A tyrosine flanked by arginines marks this site on the target, an ECF-subfamily RNA polymerase sigma-70 factor from Chitinophaga. The binder is a 66-residue minibinder with two helices.

Target: MPANEGLTDEELLLLLQSDDETALTVLYKRHWQPLFLQAYQVLKDKEACKDLVQELFTELWQKSRRIQLTVSLKAYLSASIRYKVFRHIRQNPVREELFDHLATRMDTASPESELAVKELQTLLNTLIETLPDKCREIFRMSREQHLSYKEIAIRLNVSVKTVENQISIAIRKLRSALGYVLLLIFFVKS

Starting binder: MSEEEIEEKKDKALMKAEELFKKIRKVIKKINKNGSNKKDIKELLKLVKEFIKTMFKIDKLEEKLQ

Predicted starting complex, target first:
Amino acid sequence: MPANEGLTDEELLLLLQSDDETALTVLYKRHWQPLFLQAYQVLKDKEACKDLVQELFTELWQKSRRIQLTVSLKAYLSASIRYKVFRHIRQNPVREELFDHLATRMDTASPESELAVKELQTLLNTLIETLPDKCREIFRMSREQHLSYKEIAIRLNVSVKTVENQISIAIRKLRSALGYVLLLIFFVKS
Amino acid sequence: MSEEEIEEKKDKALMKAEELFKKIRKVIKKINKNGSNKKDIKELLKLVKEFIKTMFKIDKLEEKLQ
Repeated sequence: MPANEGLTDEELLLLLQSDDETALTVLYKRHWQPLFLQAYQVLKDKEACKDLVQELFTELWQKSRRIQLTVSLKAYLSASIRYKVFRHIRQNPVREELFDHLATRMDTASPESELAVKELQTLLNTLIETLPDKCREIFRMSREQHLSYKEIAIRLNVSVKTVENQISIAIRKLRSALGYVLLLIFFVKS
Repeated sequence: MSEEEIEEKKDKALMKAEELFKKIRKVIKKINKNGSNKKDIKELLKLVKEFIKTMFKIDKLEEKLQ
């Protein structure tokens, strides 16, 4: 049994700075599952979450000698996995699942969940207002007025490809920000 | 900017993101306990905007390391 298991995270970090691989193993065993669950609650992709956690600990090992924290190591690791999830959402096409999970969440609302759903709707509307003017207009015509891309193109006197491109931009921007809103809501709910 | 300086700025941005996350959690808990009002919603949106901006700053710093 490793002698390091009784040490604090900060003590283990000091040992890691002295190239103690056993300290890394203890930190990994202590933190990997909470970090994996933080990522998994958002991504729902077991292999992606494993890769992100592995990347996080590889980076910790590589930079341990230089790291100076103003927060706990646990807090730093949690911030790191949230960033990696944010980056993953922006870079990957599986983002449609997040919109589906949001719809499911709204349908199963309890009284406490109804408040969170209203707050999520407020945040979503605010994010839509941050879209560029043309992008926002096209997005609202599609989602709120239920117009086809062809109908939007005719009304705005633009190509269907222009409509498709603007919708794609809007979805990408909203999915990136919405993913983080969902992450915050999931981790804060009682 | 050296690789060491970029990593240090990235770590500072991550720690700022954690502070913002804690503030966001506090506002959400307040809203859940007391009900929503315009002041709390406005504060929440301000904090979320700043959090997302910090995440994009980390992205820019990551790009410099590549």

That tyrosine is the target's Y83, and binder helix 2 lies against it and the nearby R87 and R90. Helix 1 runs from the target's K63, past its Q68–V71 loop and Y76, to a hydrophobic patch around its L184. Nothing here is measured: the structures are predictions, and each effect on binding is a computed judgment of the modelled interface. Mutations are always in the binder, and the parent is the best design so far.

## Mutant 1

With K10L, F56L and E62Q, the design ranks far worse than the start. L10 removes a positive charge near target K63 but finds no lasting contact, while L56 still touches target R90. Q62 stays against target Y83, shedding both a like-charge neighbor, target E59, and a salt bridge to target R87. Binder E7 also loses its bridge to K63, so relieving repulsion comes with losses that no single mutation can be blamed for.

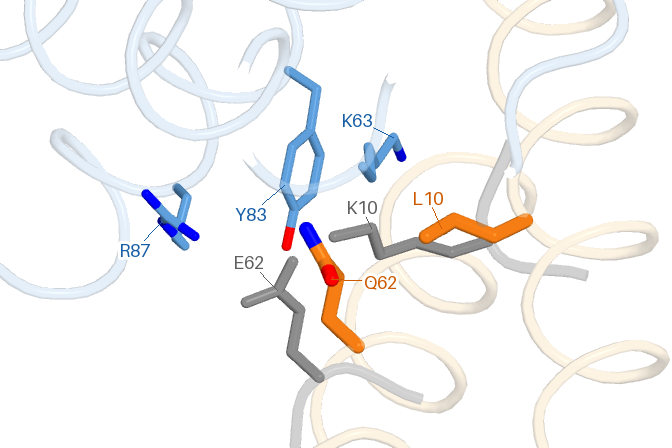
E62Q and K10L near target K63, Y83 and R87, with old side chains gray, new ones orange and target residues blue. These views use one predicted model apiece and draw its polar contacts as dashes; some don't hold up in repeat predictions, and the text doesn't count them.

## Mutant 2

R25Q with I31V is predicted to bind more weakly. In helix 1, R25 rests against target V188, which the shorter glutamine only grazes. V31 gives up isoleucine's faint contact with target L115 and E119. The binder settles differently, and its M15 leaves target L69 and T70. Lost side-chain reach may be the cost.

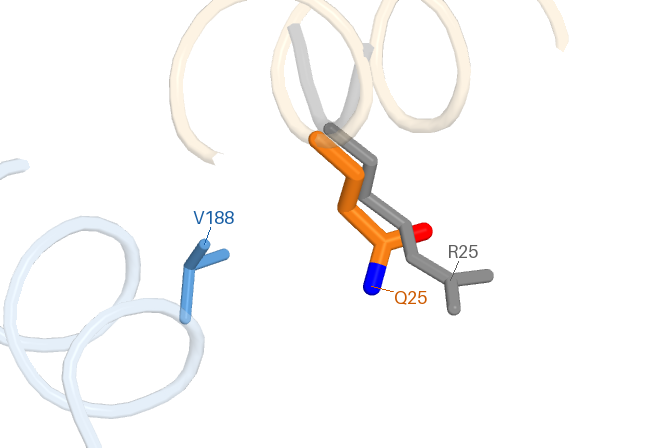
R25Q beside target V188, with the old binder laid onto the new pose.

## Mutant 3

E7Q, D11K and F56D make the modelled interaction much weaker. Both original acids in helix 1 pair with target K63, and both bridges disappear. Q7 moves to target R66, while K11 hydrogen-bonds to the backbone of target Q68. D56 gains a salt bridge to target R90, but the new polar contacts apparently cannot cover the loss of the acids and the aromatic ring.

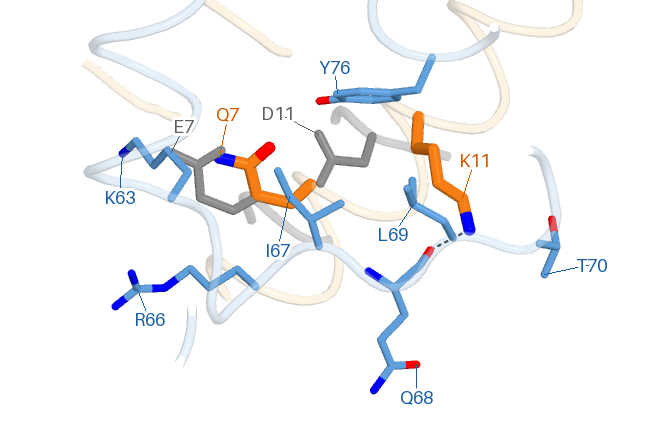
D11K and E7Q among target K63, R66, Q68 and Y76.

## Mutant 4

The pair F51Y and E62Q ranks better and becomes the parent. The helix 2 ring at 51 moves from target Y180 to L184, and binder L14 gains contact with target A79. Q62 lies against target Y83 and R87, without the salt bridge but also without repulsion from target E59. Since E62Q also appears in mutant 1, it does not guarantee a gain, and the credit here stays shared.

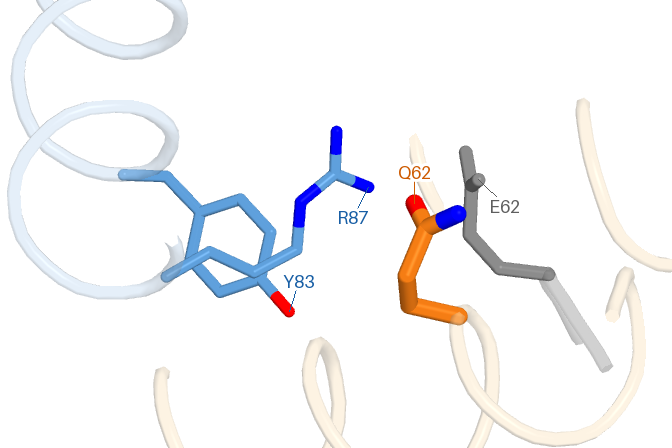
E62Q next to target Y83 and R87.

## Mutant 5

D11I, S36W and Q66N leave predicted binding about the same. I11 trades aspartate's bridge to target K63 and hydrogen bond to target Y76 for hydrophobic contact with target I67. Loop position 36 stays clear of the target, and N66 loses only a glancing contact. The charge at 11 therefore looks dispensable. The parent stays.

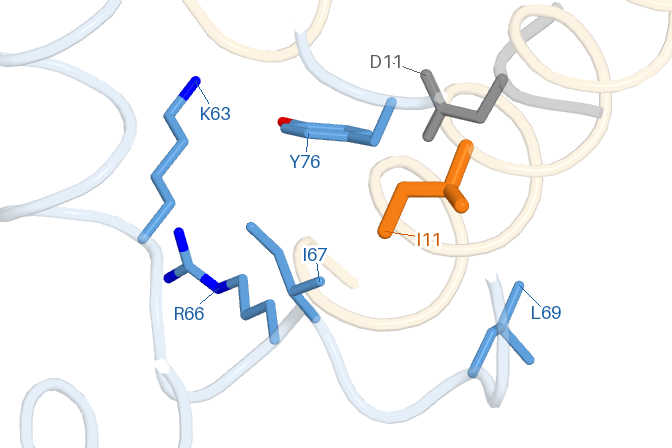
D11I near target K63, I67 and Y76.

## Mutant 6

Together, D11V, F21W and V48L are predicted to be harmless, though no improvement. V11 keeps nonpolar contact with target Y76. W21 holds target R82 and L184 but lets go of F187 and V188, and L48 only brushes the L184 that valine sat against. The binder repositions and seems to accommodate a larger aromatic at 21.

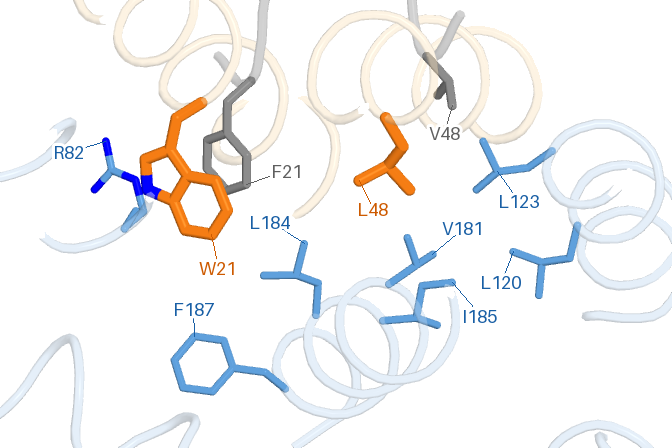
F21W and V48L near target R82, L123, L184 and F187.

## Mutant 7

The design carrying E7D, I41L and Y51R ranks far below the parent. D7 bridges target K63 and now R66 too, and position 41 remains off the interface. R51 abandons target L184 and hardly reaches target R82, a like charge. Swapping a ring for a cation beside a hydrophobic patch is the likeliest problem.

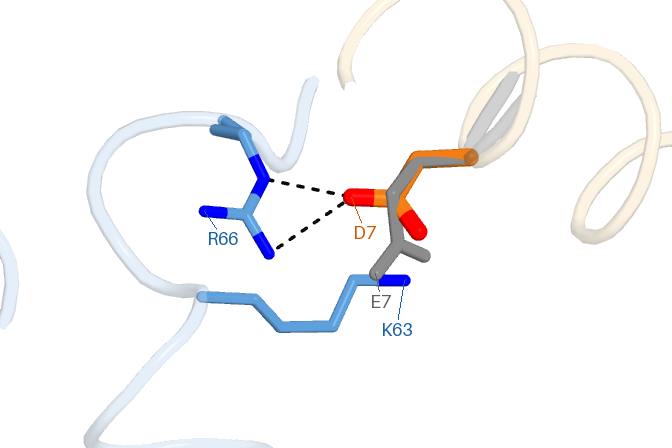
E7D with target K63 and R66, the old binder laid onto the new pose.

## Mutant 8

I31F plus Y51L is predicted to diminish binding sharply. F31 makes a new contact with target E119, while L51 leaves target L184 for Y180. Binder M15 also slips off target L69 and T70. Leucine is hydrophobic, so position 51 may need the size and flat shape of a ring, though F31 could share the blame.

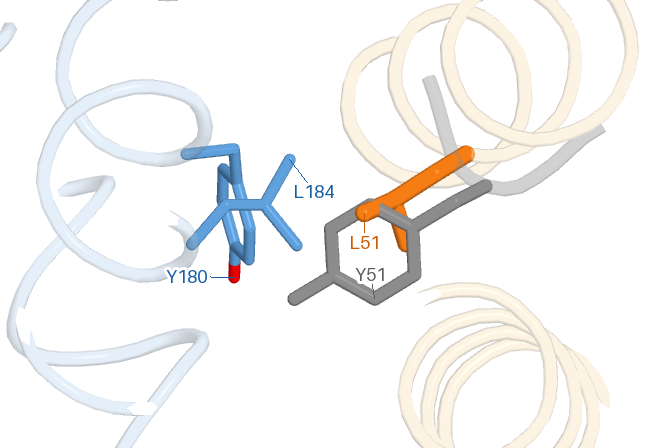
Y51L beside target Y180 and L184.

## Mutant 9

With D11S, E18A and D59E, the modelled interaction gets stronger, and this becomes the parent. S11 keeps the hydrogen bond to target Y76 without bridging K63. A18 stays against target A75 but gives up the bridge to R82. Binder E59 retains the bridge to target R90 while releasing Y83.

Meanwhile, binder E4 gains a bridge to target R66, and M15 reaches target Y76. Smaller side chains may let helix 1 seat better, but no mutation is tested alone.

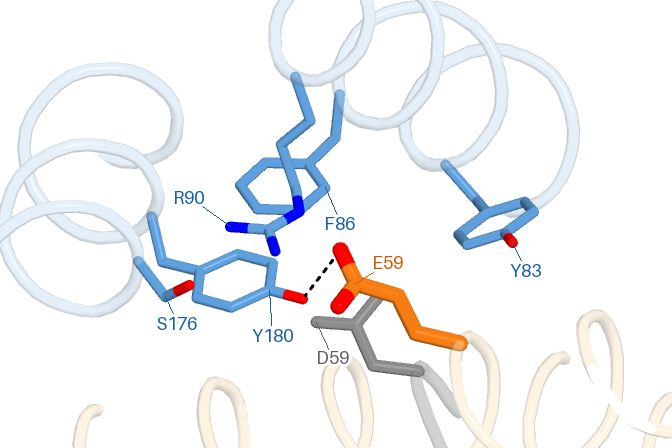
D59E near target Y83, F86 and R90.

## Mutant 10

L14Y, V48F and E59W rank far worse. In the parent, L14 nestles against target Y76 and A79, V48 meets target L123, and E59 pairs with target R90. The mutant cannot be placed reliably, so its contacts are unknown. Crowding by the large rings and loss of the acid are both plausible causes.

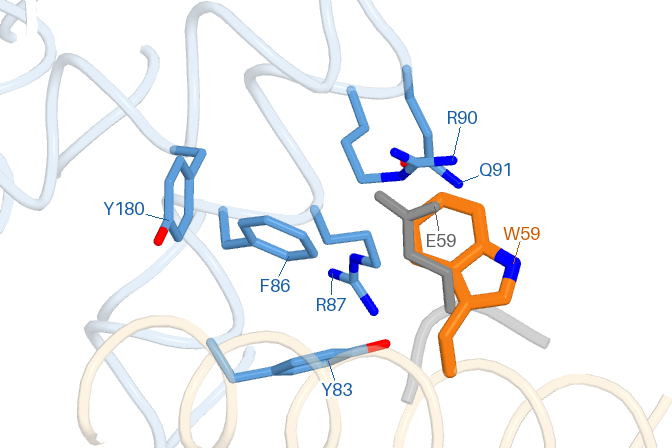
E59W near target Y83, R87 and R90.

## Mutant 11

Predicted binding falls steeply with L14I, F21L and E59R. Again the placement is too uncertain to read contacts. Chemically, L21 removes the ring spanning target R82, L184, F187 and V188, and R59 puts a positive charge where an acid faced target R90. Either could outweigh the modest reshaping at 14.

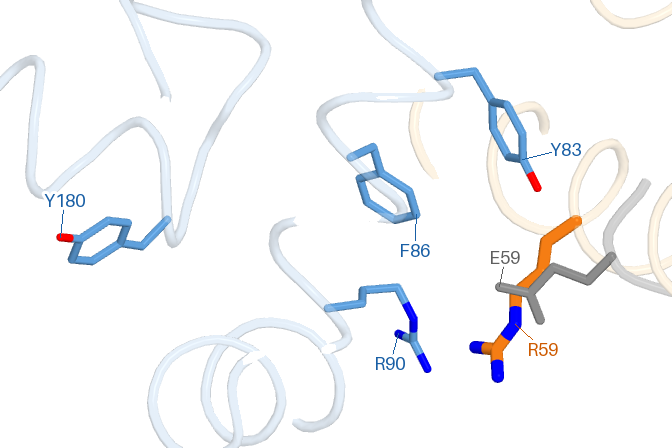
E59R near target Y83, F86 and R90.

## Mutant 12

The combination F21M, L45F and Y51L is predicted to be harmful. M21 touches target A79 and R82 but leaves the L184 patch, and L51 has no stable partner. F45 newly reaches target E119, L120 and L123, while the altered pose brings binder R25 close to target R82. The added ring apparently does not replace those removed from around L184.

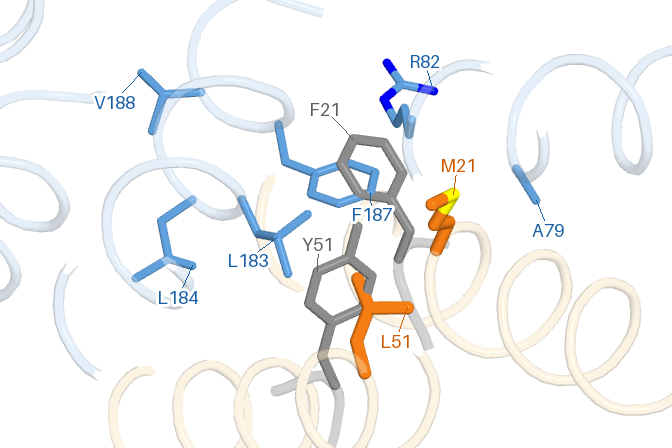
F21M and Y51L near target R82, L184, F187 and V188.

## Mutant 13

M15F with E59L is predicted to bind much more weakly. F15 touches the same target residues as methionine, the Q68–V71 loop and Y76. L59 rests against target R87 but cannot form the salt bridge to R90, and binder E4 loses target R66. The missing charge pairs are the clearest suspects, although a rigid ring may also fit the loop less well.

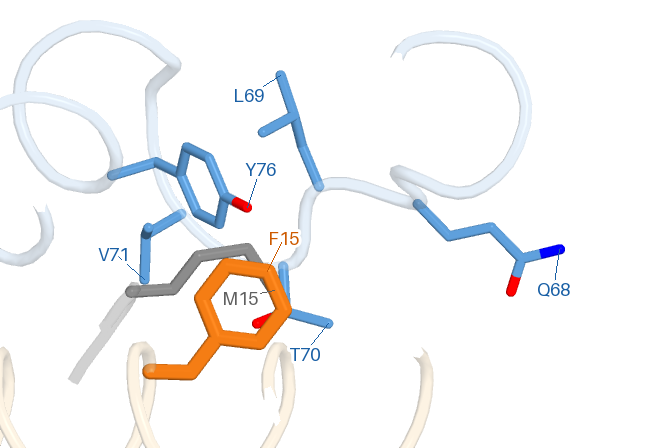
M15F against target Q68, L69, T70, V71 and Y76.

## Mutant 14

L14M and E59R also rank far below the parent. With no dependable binding mode, there are no new contacts to compare with L14 on target Y76 and A79, or E59 on target R90. Binder F21 is intact this time, which strengthens the suspicion against arginine at 59, though L14M is not cleared.

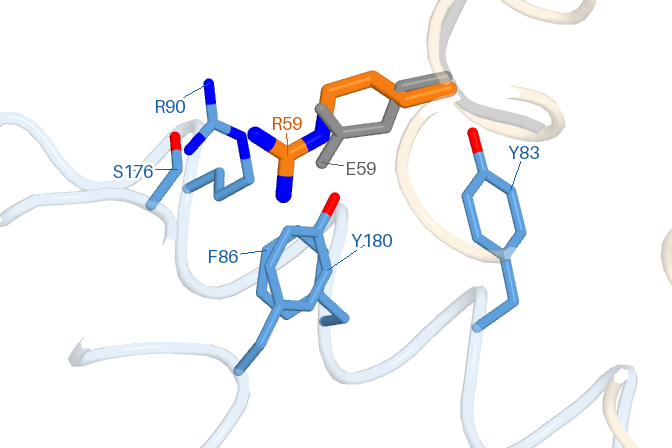
E59R near target Y83 and R90, with the mutant laid onto the parent's pose.

## Mutant 15

E4Y, L14V and M55I make little difference to the ranking, so the parent stays. Y4 keeps contact with target R66 without a salt bridge. V14 holds target Y76 and A79 and adds S80, while I55 exchanges target Y83 for F86 and keeps Y180. Position 14 can thus change, which hints that position 59 matters more in mutants 10, 11 and 14.

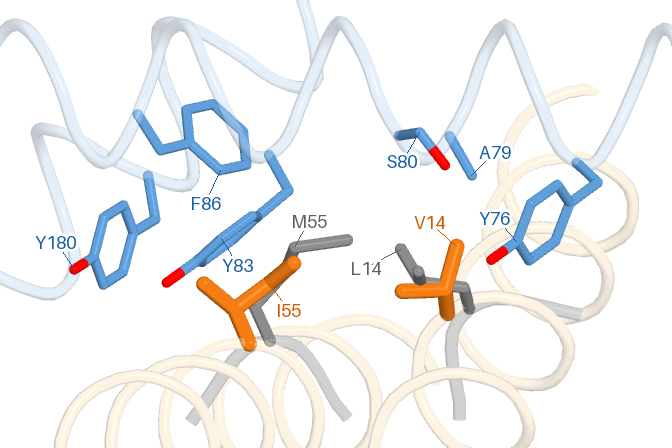
L14V and M55I among target Y76, A79, S80, Y83, F86 and Y180.

## Mutant 16

After F21I and F56M, the modelled interaction is much weaker. I21 retains only target R82, losing L184, F187 and V188. M56 moves from target Y180 to F86 and R90, and the binder shifts, bringing its R25 near target R82. Both mutations remove a ring from the target's hydrophobic surface, and either may be responsible.

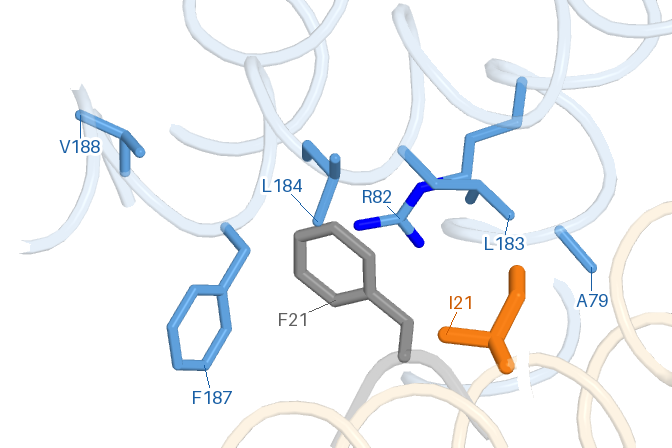
F21I near target R82, L184, F187 and V188.

## What the target wants

The best design is mutant 9, which carries D11S, E18A, F51Y, D59E and E62Q. It ranks above the start, and its interface is predicted with confidence.

Final binder: MSEEEIEEKKSKALMKAAELFKKIRKVIKKINKNGSNKKDIKELLKLVKEYIKTMFKIEKLQEKLQ

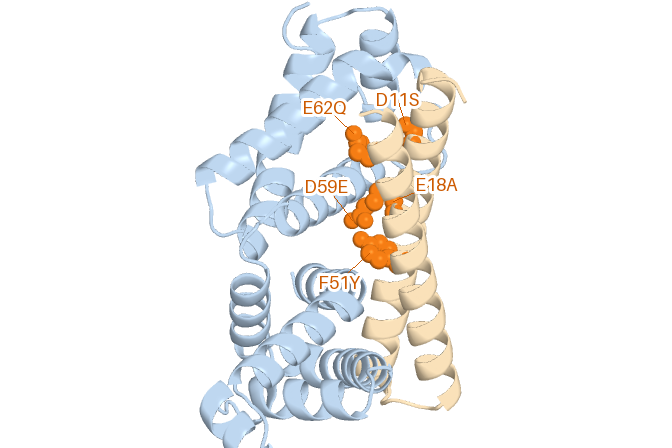
The final complex, with the target pale blue, the binder pale orange and side chains that differ from the start as orange spheres.

The predictions favor aromatic rings at binder positions 21 and 51, against the target's L184 patch, and phenylalanine at 56, by target Y180. They also favor an acid at 59 facing target R90. Every mutant that removes one of these features ranks worse, though always alongside other mutations.

On helix 1, the favored design has an acid at 7 for target K63, serine at 11 for target Y76, alanine at 18 and methionine at 15 along the target loop. Position 11 also tolerates valine or isoleucine, and compact hydrophobics suit 14 and 55. Avoid positive charge at 11, 51 and 59, and do not chase salt bridges for their own sake: both predicted improvements give some up.